The starting design was a 90-residue helical minibinder, modelled with its second, third and fourth helices against a putative bacterial acyl carrier protein.

Target sequence: MNAKSQPPVRETILRVLSDVVPNADTQAIKPDISFHDQIELDSIDFLRLMMSLEKELGVTIFDFDYPKLSTLKGCENYLTERATTAA

Starting binder: SRRFRRRARRMTRKLIRMIRRLGSRRLERGLEVLQRLMREVEEEDEEVNRFVVERVSYVEDSGEEDNEDAVEFVLIAILKPLRRRLEARQ

Folding the sequences together gives this model.
Amino acid sequence: MNAKSQPPVRETILRVLSDVVPNADTQAIKPDISFHDQIELDSIDFLRLMMSLEKELGVTIFDFDYPKLSTLKGCENYLTERATTAA
Amino acid sequence: SRRFRRRARRMTRKLIRMIRRLGSRRLERGLEVLQRLMREVEEEDEEVNRFVVERVSYVEDSGEEDNEDAVEFVLIAILKPLRRRLEARQ
Repeated sequence: MNAKSQPPVRETILRVLSDVVPNADTQAIKPDISFHDQIELDSIDFLRLMMSLEKELGVTIFDFDYPKLSTLKGCENYLTERATTAA
Repeated sequence: SRRFRRRARRMTRKLIRMIRRLGSRRLERGLEVLQRLMREVEEEDEEVNRFVVERVSYVEDSGEEDNEDAVEFVLIAILKPLRRRLEARQ
């Protein structure tokens, strides 16, 4: 086993985000800045993002944790933690 | 459960008022979906009613009624289980 493997979580997040808001430039997203400050993402878009990430990654996102998922880095951290417990 | 149902309806109206007071484009579509889903979900669903009361009360008690992010998170937190309830009935 080689420790160099990288989790695909960021790629999954960006792909799902592109599906939810096709007109957003996901390649330009700054990881530490709220999605709302960078792209047109309304509350239904955010809900769809959360539900799609749960489905794609086989995880549960708890509603009181949603503030942690307002940034790309926050999504990565949260979902990486959840995905490793599913292994 | 009739008492909880009345409280949940009152809290839903408060949430609607909060969203309208904010005047946020970000929340408008979610508000429309909330109103539609609340008509379609049975009023007797105690789990949903309790959830609504708890989440809206939290925003009121914490003084976050003018915080667009806090109101959005409450709206989303209510919308998610409502959508699951409707899916389960199919």

Binder helix 2 lay against the target stretch from Asp42 to Asp45, helix 3 reached target Asp63, and helix 4 covered a largely hydrophobic patch of target Phe46, Leu47, Tyr66 and Pro67. All structures, and all verdicts on whether binding rose, fell or held, were computed rather than measured.

Each variant was compared with the parent sequence, meaning the best design at that point. Target residues are labelled as such, and all others are the binder's.

## Variant 1: position 80

In helix 4, p.Lys80Arg replaced a lysine that lay along target Leu47 and Met51, paired with target Glu54 and hydrogen-bonded to target Tyr66. The substitution was predicted to be harmless, and the parent sequence stayed. Arginine kept the salt bridge and traded the target Met51 contact for a hydrogen bond to the backbone of target Ile61. Either long cation apparently served.

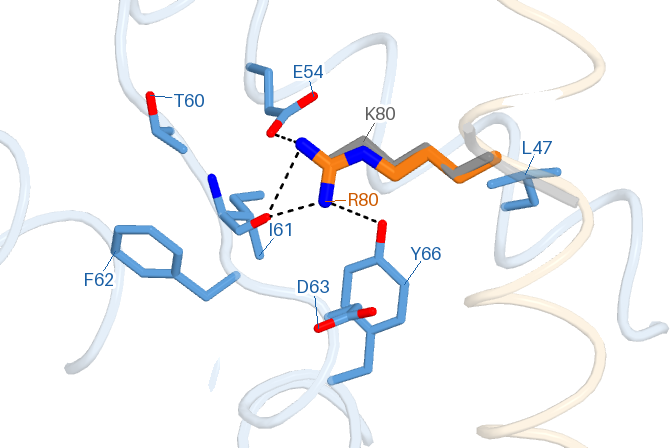
The p.Lys80Arg site, with the old side chain gray, the new one orange and target residues, including Leu47, Glu54, Ile61 and Tyr66, blue. The close-ups each come from a single predicted structure, whose polar contacts are dashed; some don't hold up in repeat predictions, and the text doesn't count them.

## Variant 2: positions 51, 72 and 77

Before p.Phe51Asn/p.Glu72Leu/p.Ala77Tyr, Phe51 and Ala77 rested against target Asp63, and Glu72 hydrogen-bonded to target His36. Predicted binding was much weaker. Asn51 made no lasting contact, Leu72 could only lean on target His36 and Ser43, and Tyr77 met target Asp63 and Tyr66. Lost hydrogen bonding or added bulk may have been responsible.

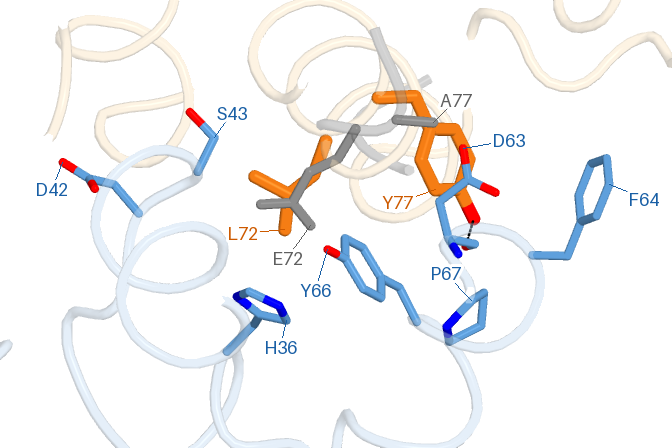
Substitutions p.Glu72Leu/p.Ala77Tyr beside target His36, Ser43, Asp63 and Tyr66.

## Variant 3: positions 30, 55 and 75

The combination p.Gly30Ala/p.Arg55Val/p.Leu75Glu changed the helix 3 arginine paired with target Asp63, along with two residues that grazed target Ser43. It was strongly disfavored by the calculation, which could not place the binder reliably. Removing the cation and adding an acid plausibly suited this acidic surface poorly.

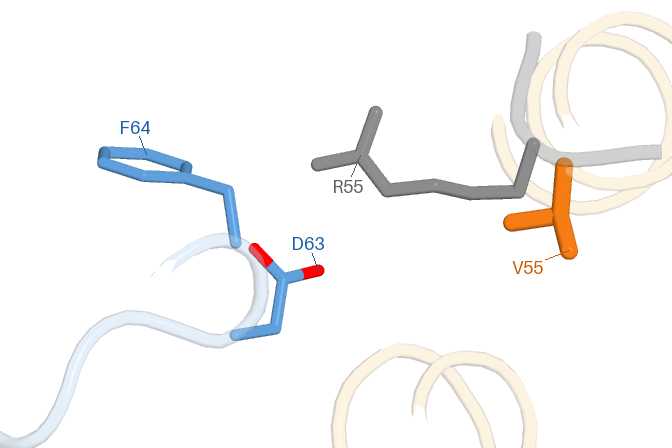
Substitution p.Arg55Val near target Asp63 and Phe64, with the variant superimposed on the parent's pose.

## Variant 4: position 76

Ile76, replaced in p.Ile76Pro, sat centrally among target Ser43, Phe46, Leu47 and Tyr66. Predicted affinity decreased sharply. Proline touched the same residues, so the contacts explained little. It lacks the amide hydrogen needed within a helix, and probably destabilized helix 4.

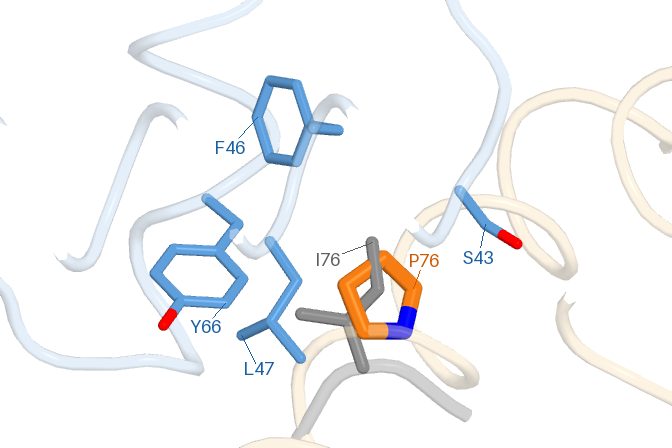
Substitution p.Ile76Pro among target Ser43, Phe46, Leu47 and Tyr66.

## Variant 5: positions 26, 77 and 83

Next came p.Arg26Lys/p.Ala77Leu/p.Arg83Glu. Arg26 lay against target His36 and Asp42, its backbone bonded to target Ser43. Ala77 touched target Asp63, and Arg83 skimmed target Leu47, Arg48 and Met51. The modelled interface deteriorated. Lys26 preserved the old contacts and Glu83 paired with target Arg48, but Arg55 lost its salt bridge to target Asp63, perhaps disturbed by the larger Leu77 against that aspartate.

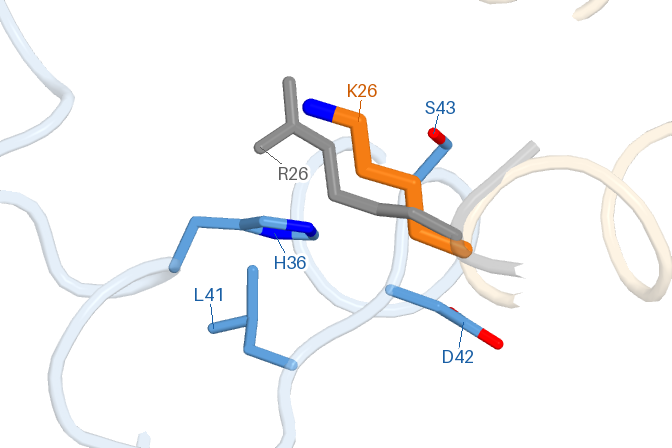
Substitution p.Arg26Lys beside target His36, Leu41, Asp42 and Ser43.

## Variant 6: position 51

With p.Phe51Val, helix 3 gave up the ring resting on target Asp63. Predicted binding was essentially unchanged, and the parent sequence was retained. Valine had no persistent target contact, suggesting that the ring contributed little.

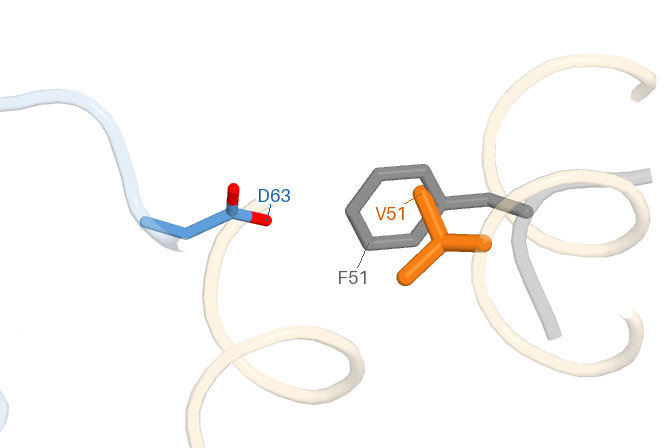
Substitution p.Phe51Val near target Asp63.

## Variant 7: positions 26, 55 and 73

In p.Arg26Lys/p.Arg55Lys/p.Phe73Lys, lysines replaced the arginines at target His36 and Asp63 and the ring covering target Phe46, Tyr66 and Pro67. The set was predicted to be very harmful, and no dependable binding geometry emerged. A charge on the hydrophobic patch was a likely cause, although the other substitutions could have contributed.

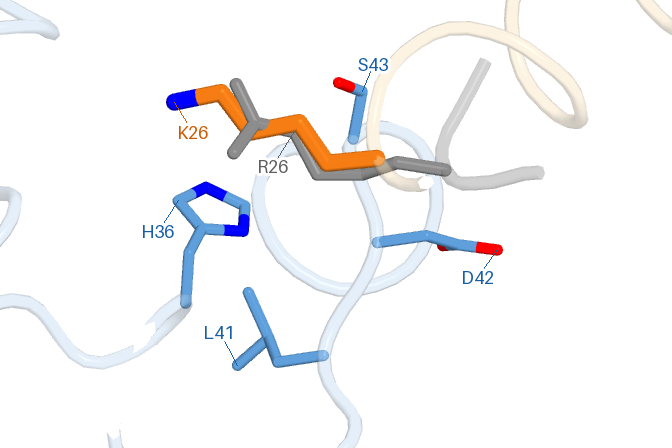
The p.Arg26Lys site with target His36, Asp42 and Ser43.

## Variant 8: position 55

On its own, p.Arg55Asn exchanged the salt-bridge partner of target Asp63 for a short, neutral amide. Predicted affinity decreased. Asn55 did not engage the target steadily, and Ile76 lost touch with target Leu47. The position seemed to need arginine's reach, its charge or both.

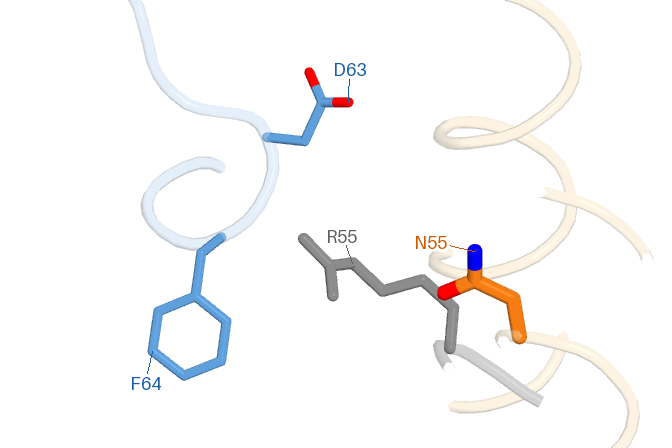
Substitution p.Arg55Asn near target Asp63 and Phe64.

## Variant 9: positions 27, 76 and 83

The set p.Leu27Asn/p.Ile76Tyr/p.Arg83Trp altered the central isoleucine on the hydrophobic patch and two peripheral residues, Leu27 near target Ser43 and Arg83 near target Met51. It was disfavored by the calculation. Asn27 hydrogen-bonded to target Ser43, and Trp83 met target Ile44 and Met51. Tyr76 took over Glu72's hydrogen bond to target His36 but left target Leu47, hinting that it was too large for the central site.

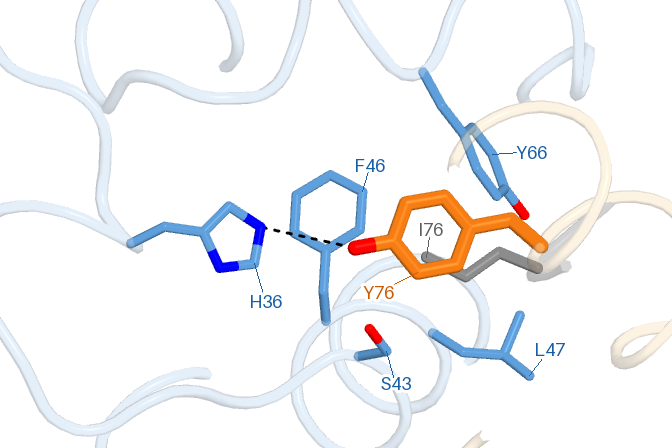
Substitution p.Ile76Tyr with target His36, Ser43, Phe46, Leu47 and Tyr66.

## Variant 10: positions 29, 72 and 73

Ahead of p.Arg29Leu/p.Glu72Val/p.Phe73Ser, Arg29 bridged target Asp42 and Asp45, Glu72 bonded to target His36, and Phe73 covered target Phe46, Tyr66 and Pro67. Predicted binding was far weaker, and the binder's placement became uncertain. Stripping charge pairing, hydrogen bonding and ring packing together presumably left too little to orient it.

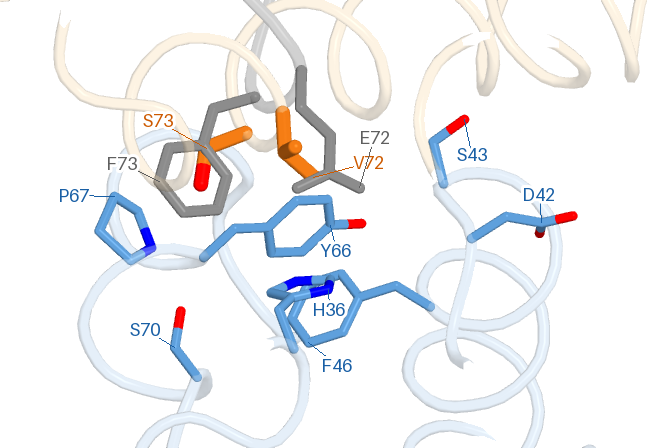
Substitutions p.Glu72Val/p.Phe73Ser with target His36, Phe46, Tyr66 and Pro67.

## Variant 11: position 76

The substitution p.Ile76Val trimmed one carbon from the side chain facing target Ser43, Phe46, Leu47 and Tyr66. Predicted affinity increased, and this variant became the parent sequence. Valine kept those neighbours, while new hydrogen bonds joined the Gly30 backbone to target Ser43, and Glu72 to that serine's backbone. The smaller side chain may have let the helices settle closer to the target without the backbone cost of proline.

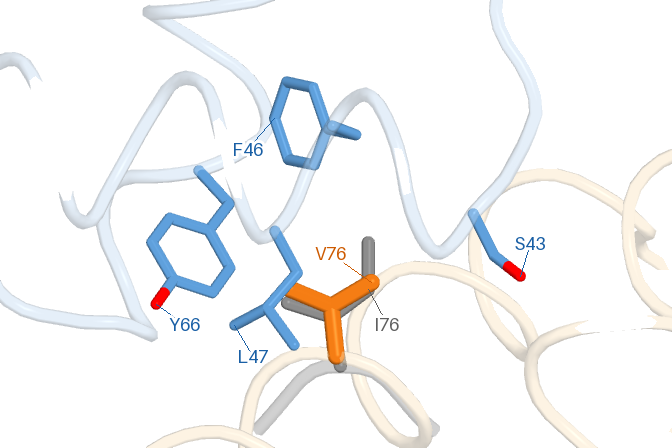
Substitution p.Ile76Val among target Ser43, Phe46, Leu47 and Tyr66.

## Variant 12: positions 73, 82 and 83

All of p.Phe73His/p.Leu82Met/p.Arg83Thr fell in helix 4, where Phe73 covered target Phe46, Tyr66 and Pro67, Leu82 had no regular target partner, and Arg83 brushed target Leu47. The combination was predicted to be helpful and joined Val76 in the parent sequence. His73 retained the ring packing, Met82 stayed off the target and Thr83 remained marginal, while Glu72 lost its bond to the target Ser43 backbone. These contacts did not explain the gain, and no single substitution could be credited.

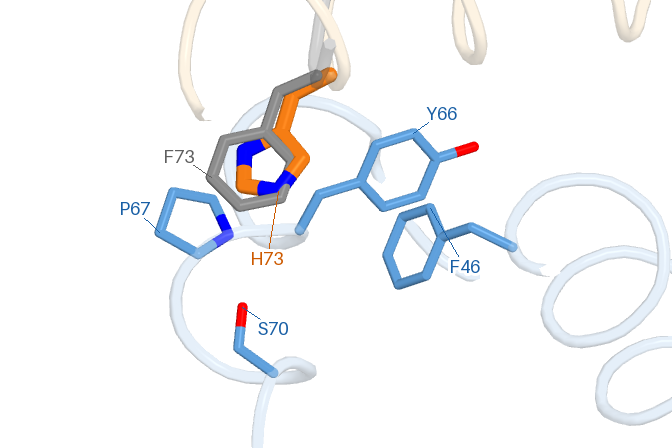
Substitution p.Phe73His with target Phe46, Tyr66, Pro67 and Ser70.

## Variant 13: positions 12, 37 and 55

In p.Thr12Ala/p.Leu37His/p.Arg55Met, the first two sites lay outside the interface, whereas Arg55 paired with target Asp63 and by now also touched target Phe64. The modelled interface deteriorated markedly. Met55 kept only the contact with target Phe64. The missing salt bridge was a likely cause, though His37 might also have unsettled the binder's fold.

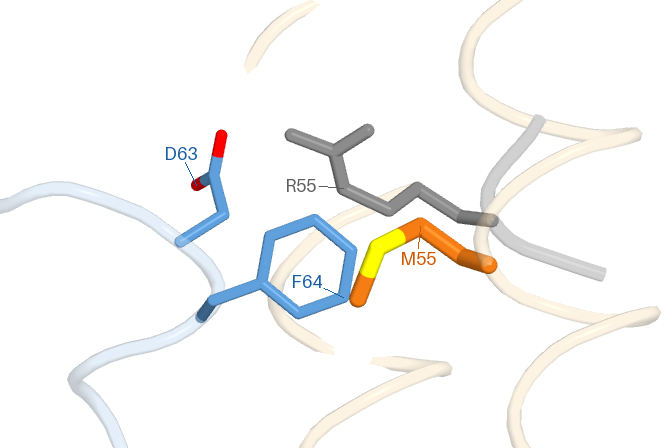
Substitution p.Arg55Met beside target Asp63 and Phe64.

## Variant 14: positions 26, 30 and 84

The substitutions p.Arg26Gly/p.Gly30Leu/p.Arg84His affected the helix 2 residues whose backbones bonded to target Ser43, and an arginine paired with target Glu54. Predicted affinity decreased steeply, with no trustworthy model of the complex. Leucine may have blocked the close approach that Gly30 allowed, while Gly26 could have loosened the helix and His84 weakened the charge pairing.

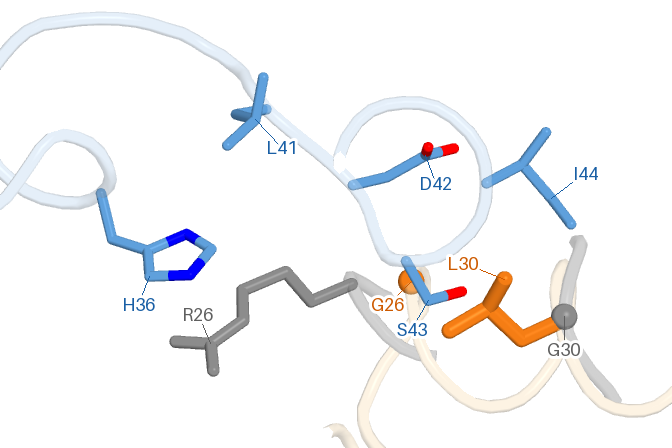
Substitutions p.Arg26Gly/p.Gly30Leu near target His36, Ser43 and Ile44, with the variant superimposed on the parent's pose.

## Variant 15: position 51

With p.Phe51Glu, a carboxylate replaced the ring against target Asp63. This was predicted to be highly harmful. Glu51 sat close to that aspartate, and Gly30 lost its hydrogen bond to target Ser43. Since valine had been tolerated here in the starting design, charge repulsion was a better explanation than loss of the ring.

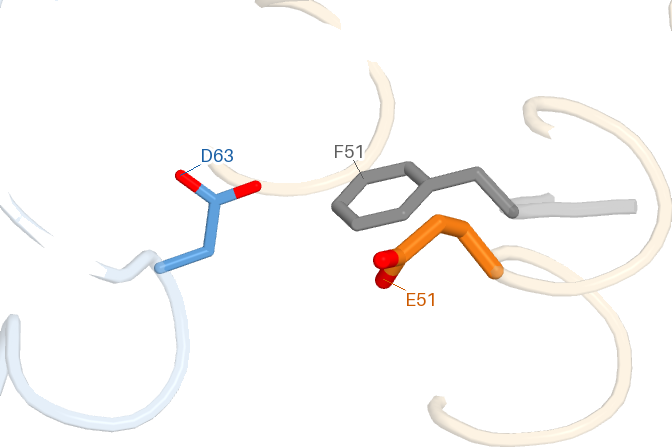
Substitution p.Phe51Glu beside target Asp63.

## Variant 16: positions 51, 69 and 73

Before p.Phe51His/p.Asp69Leu/p.His73Leu, Phe51 touched target Asp63, Asp69 glanced off target His36, and His73 lay over target Phe46, Tyr66 and Pro67. The calculation strongly disfavored the variant. His51 hydrogen-bonded to target Asp63 and Leu69 stayed peripheral, but Leu73 held only target Pro67. This suggested, without isolating the effect, that the target's aromatic residues preferred a flat ring to a branched chain.

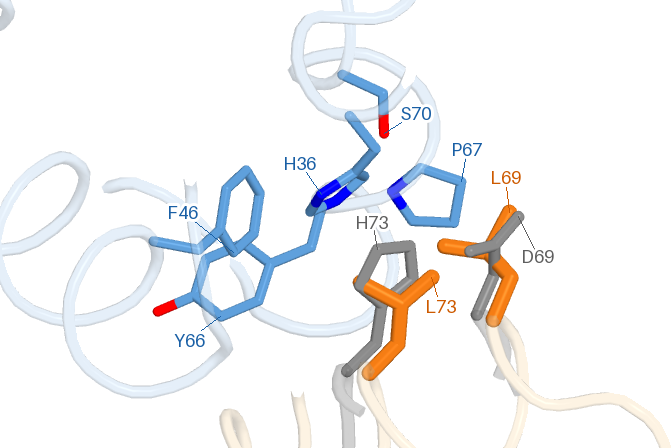
Substitutions p.Asp69Leu/p.His73Leu with target His36, Phe46, Tyr66 and Pro67.

## Variant 17: positions 26, 29 and 51

The set p.Arg26Ala/p.Arg29Asn/p.Phe51Val shortened Arg26 at target His36, Arg29 at target Asp42, Ile44 and Asp45, and Phe51 at target Asp63. Predicted binding was much weaker. Ala26 kept the backbone bonds to target Ser43 but lost target His36, and Asn29 offered only hydrogen bonding to target Asp42. Val51, again out of contact, had earlier been predicted harmless, so losing the arginines probably mattered most.

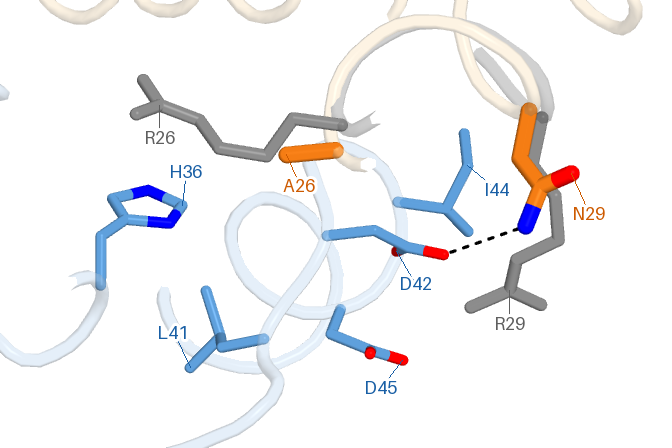
Substitutions p.Arg26Ala/p.Arg29Asn with target His36, Asp42, Ile44 and Asp45.

## Variant 18: position 55

Made alone, p.Arg55Met put a long, uncharged side chain in place of the arginine contacting target Asp63 and Phe64. Predicted affinity decreased greatly. Methionine still touched target Phe64 but left target Asp63, which paired with Lys80 instead. That bridge apparently could not compensate, and this substitution by itself could account for a loss like that of variant 13.

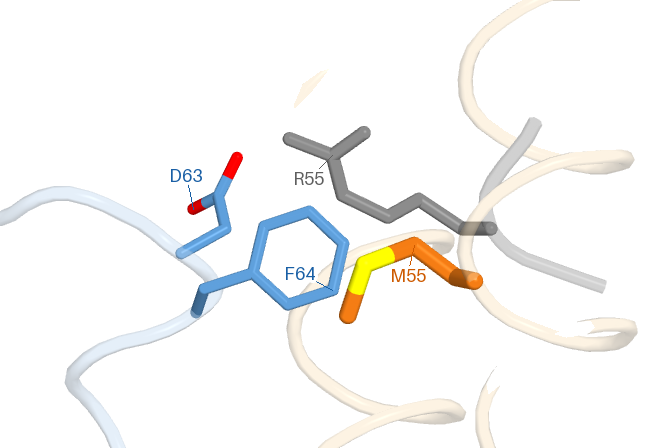
The p.Arg55Met site with target Asp63 and Phe64.

## The final design and what the target wanted

The best design was variant 12, carrying p.Phe73His/p.Ile76Val/p.Leu82Met/p.Arg83Thr relative to the start. Its predicted binding was far stronger than the starting design's, and its interface was modelled with confidence.

Final binder: SRRFRRRARRMTRKLIRMIRRLGSRRLERGLEVLQRLMREVEEEDEEVNRFVVERVSYVEDSGEEDNEDAVEHVLVAILKPMTRRLEARQ

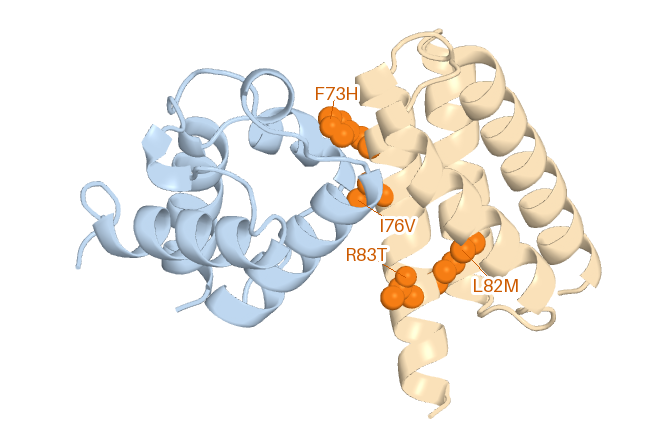
The whole final complex, with the target pale blue, the binder pale orange and side chains that differ from the start as orange spheres.

The predictions favored compact packing on target Phe46, Leu47, Tyr66 and Pro67. That meant a small, branched hydrophobic residue at binder position 76, where valine gave the only isolated gain, and probably a ring, histidine or phenylalanine, at 73. Alongside, the backbones of Arg26 and Gly30 held target Ser43, and Glu72 hydrogen-bonded to target His36.

Around this centre, the models favored long cations facing the target's acids: Arg29 at target Asp42 and Asp45, Arg55 at target Asp63, and lysine or arginine at 80, along with Arg84, at target Glu54. The evidence was firmest for Arg55.

The clearest things to avoid, by these calculations, were a neutral residue at 55, an acid at 51 and proline at 76. Bulk at 30, 76 or 77 and loss of the ring at 73 were also disfavored, but were only tested alongside other substitutions.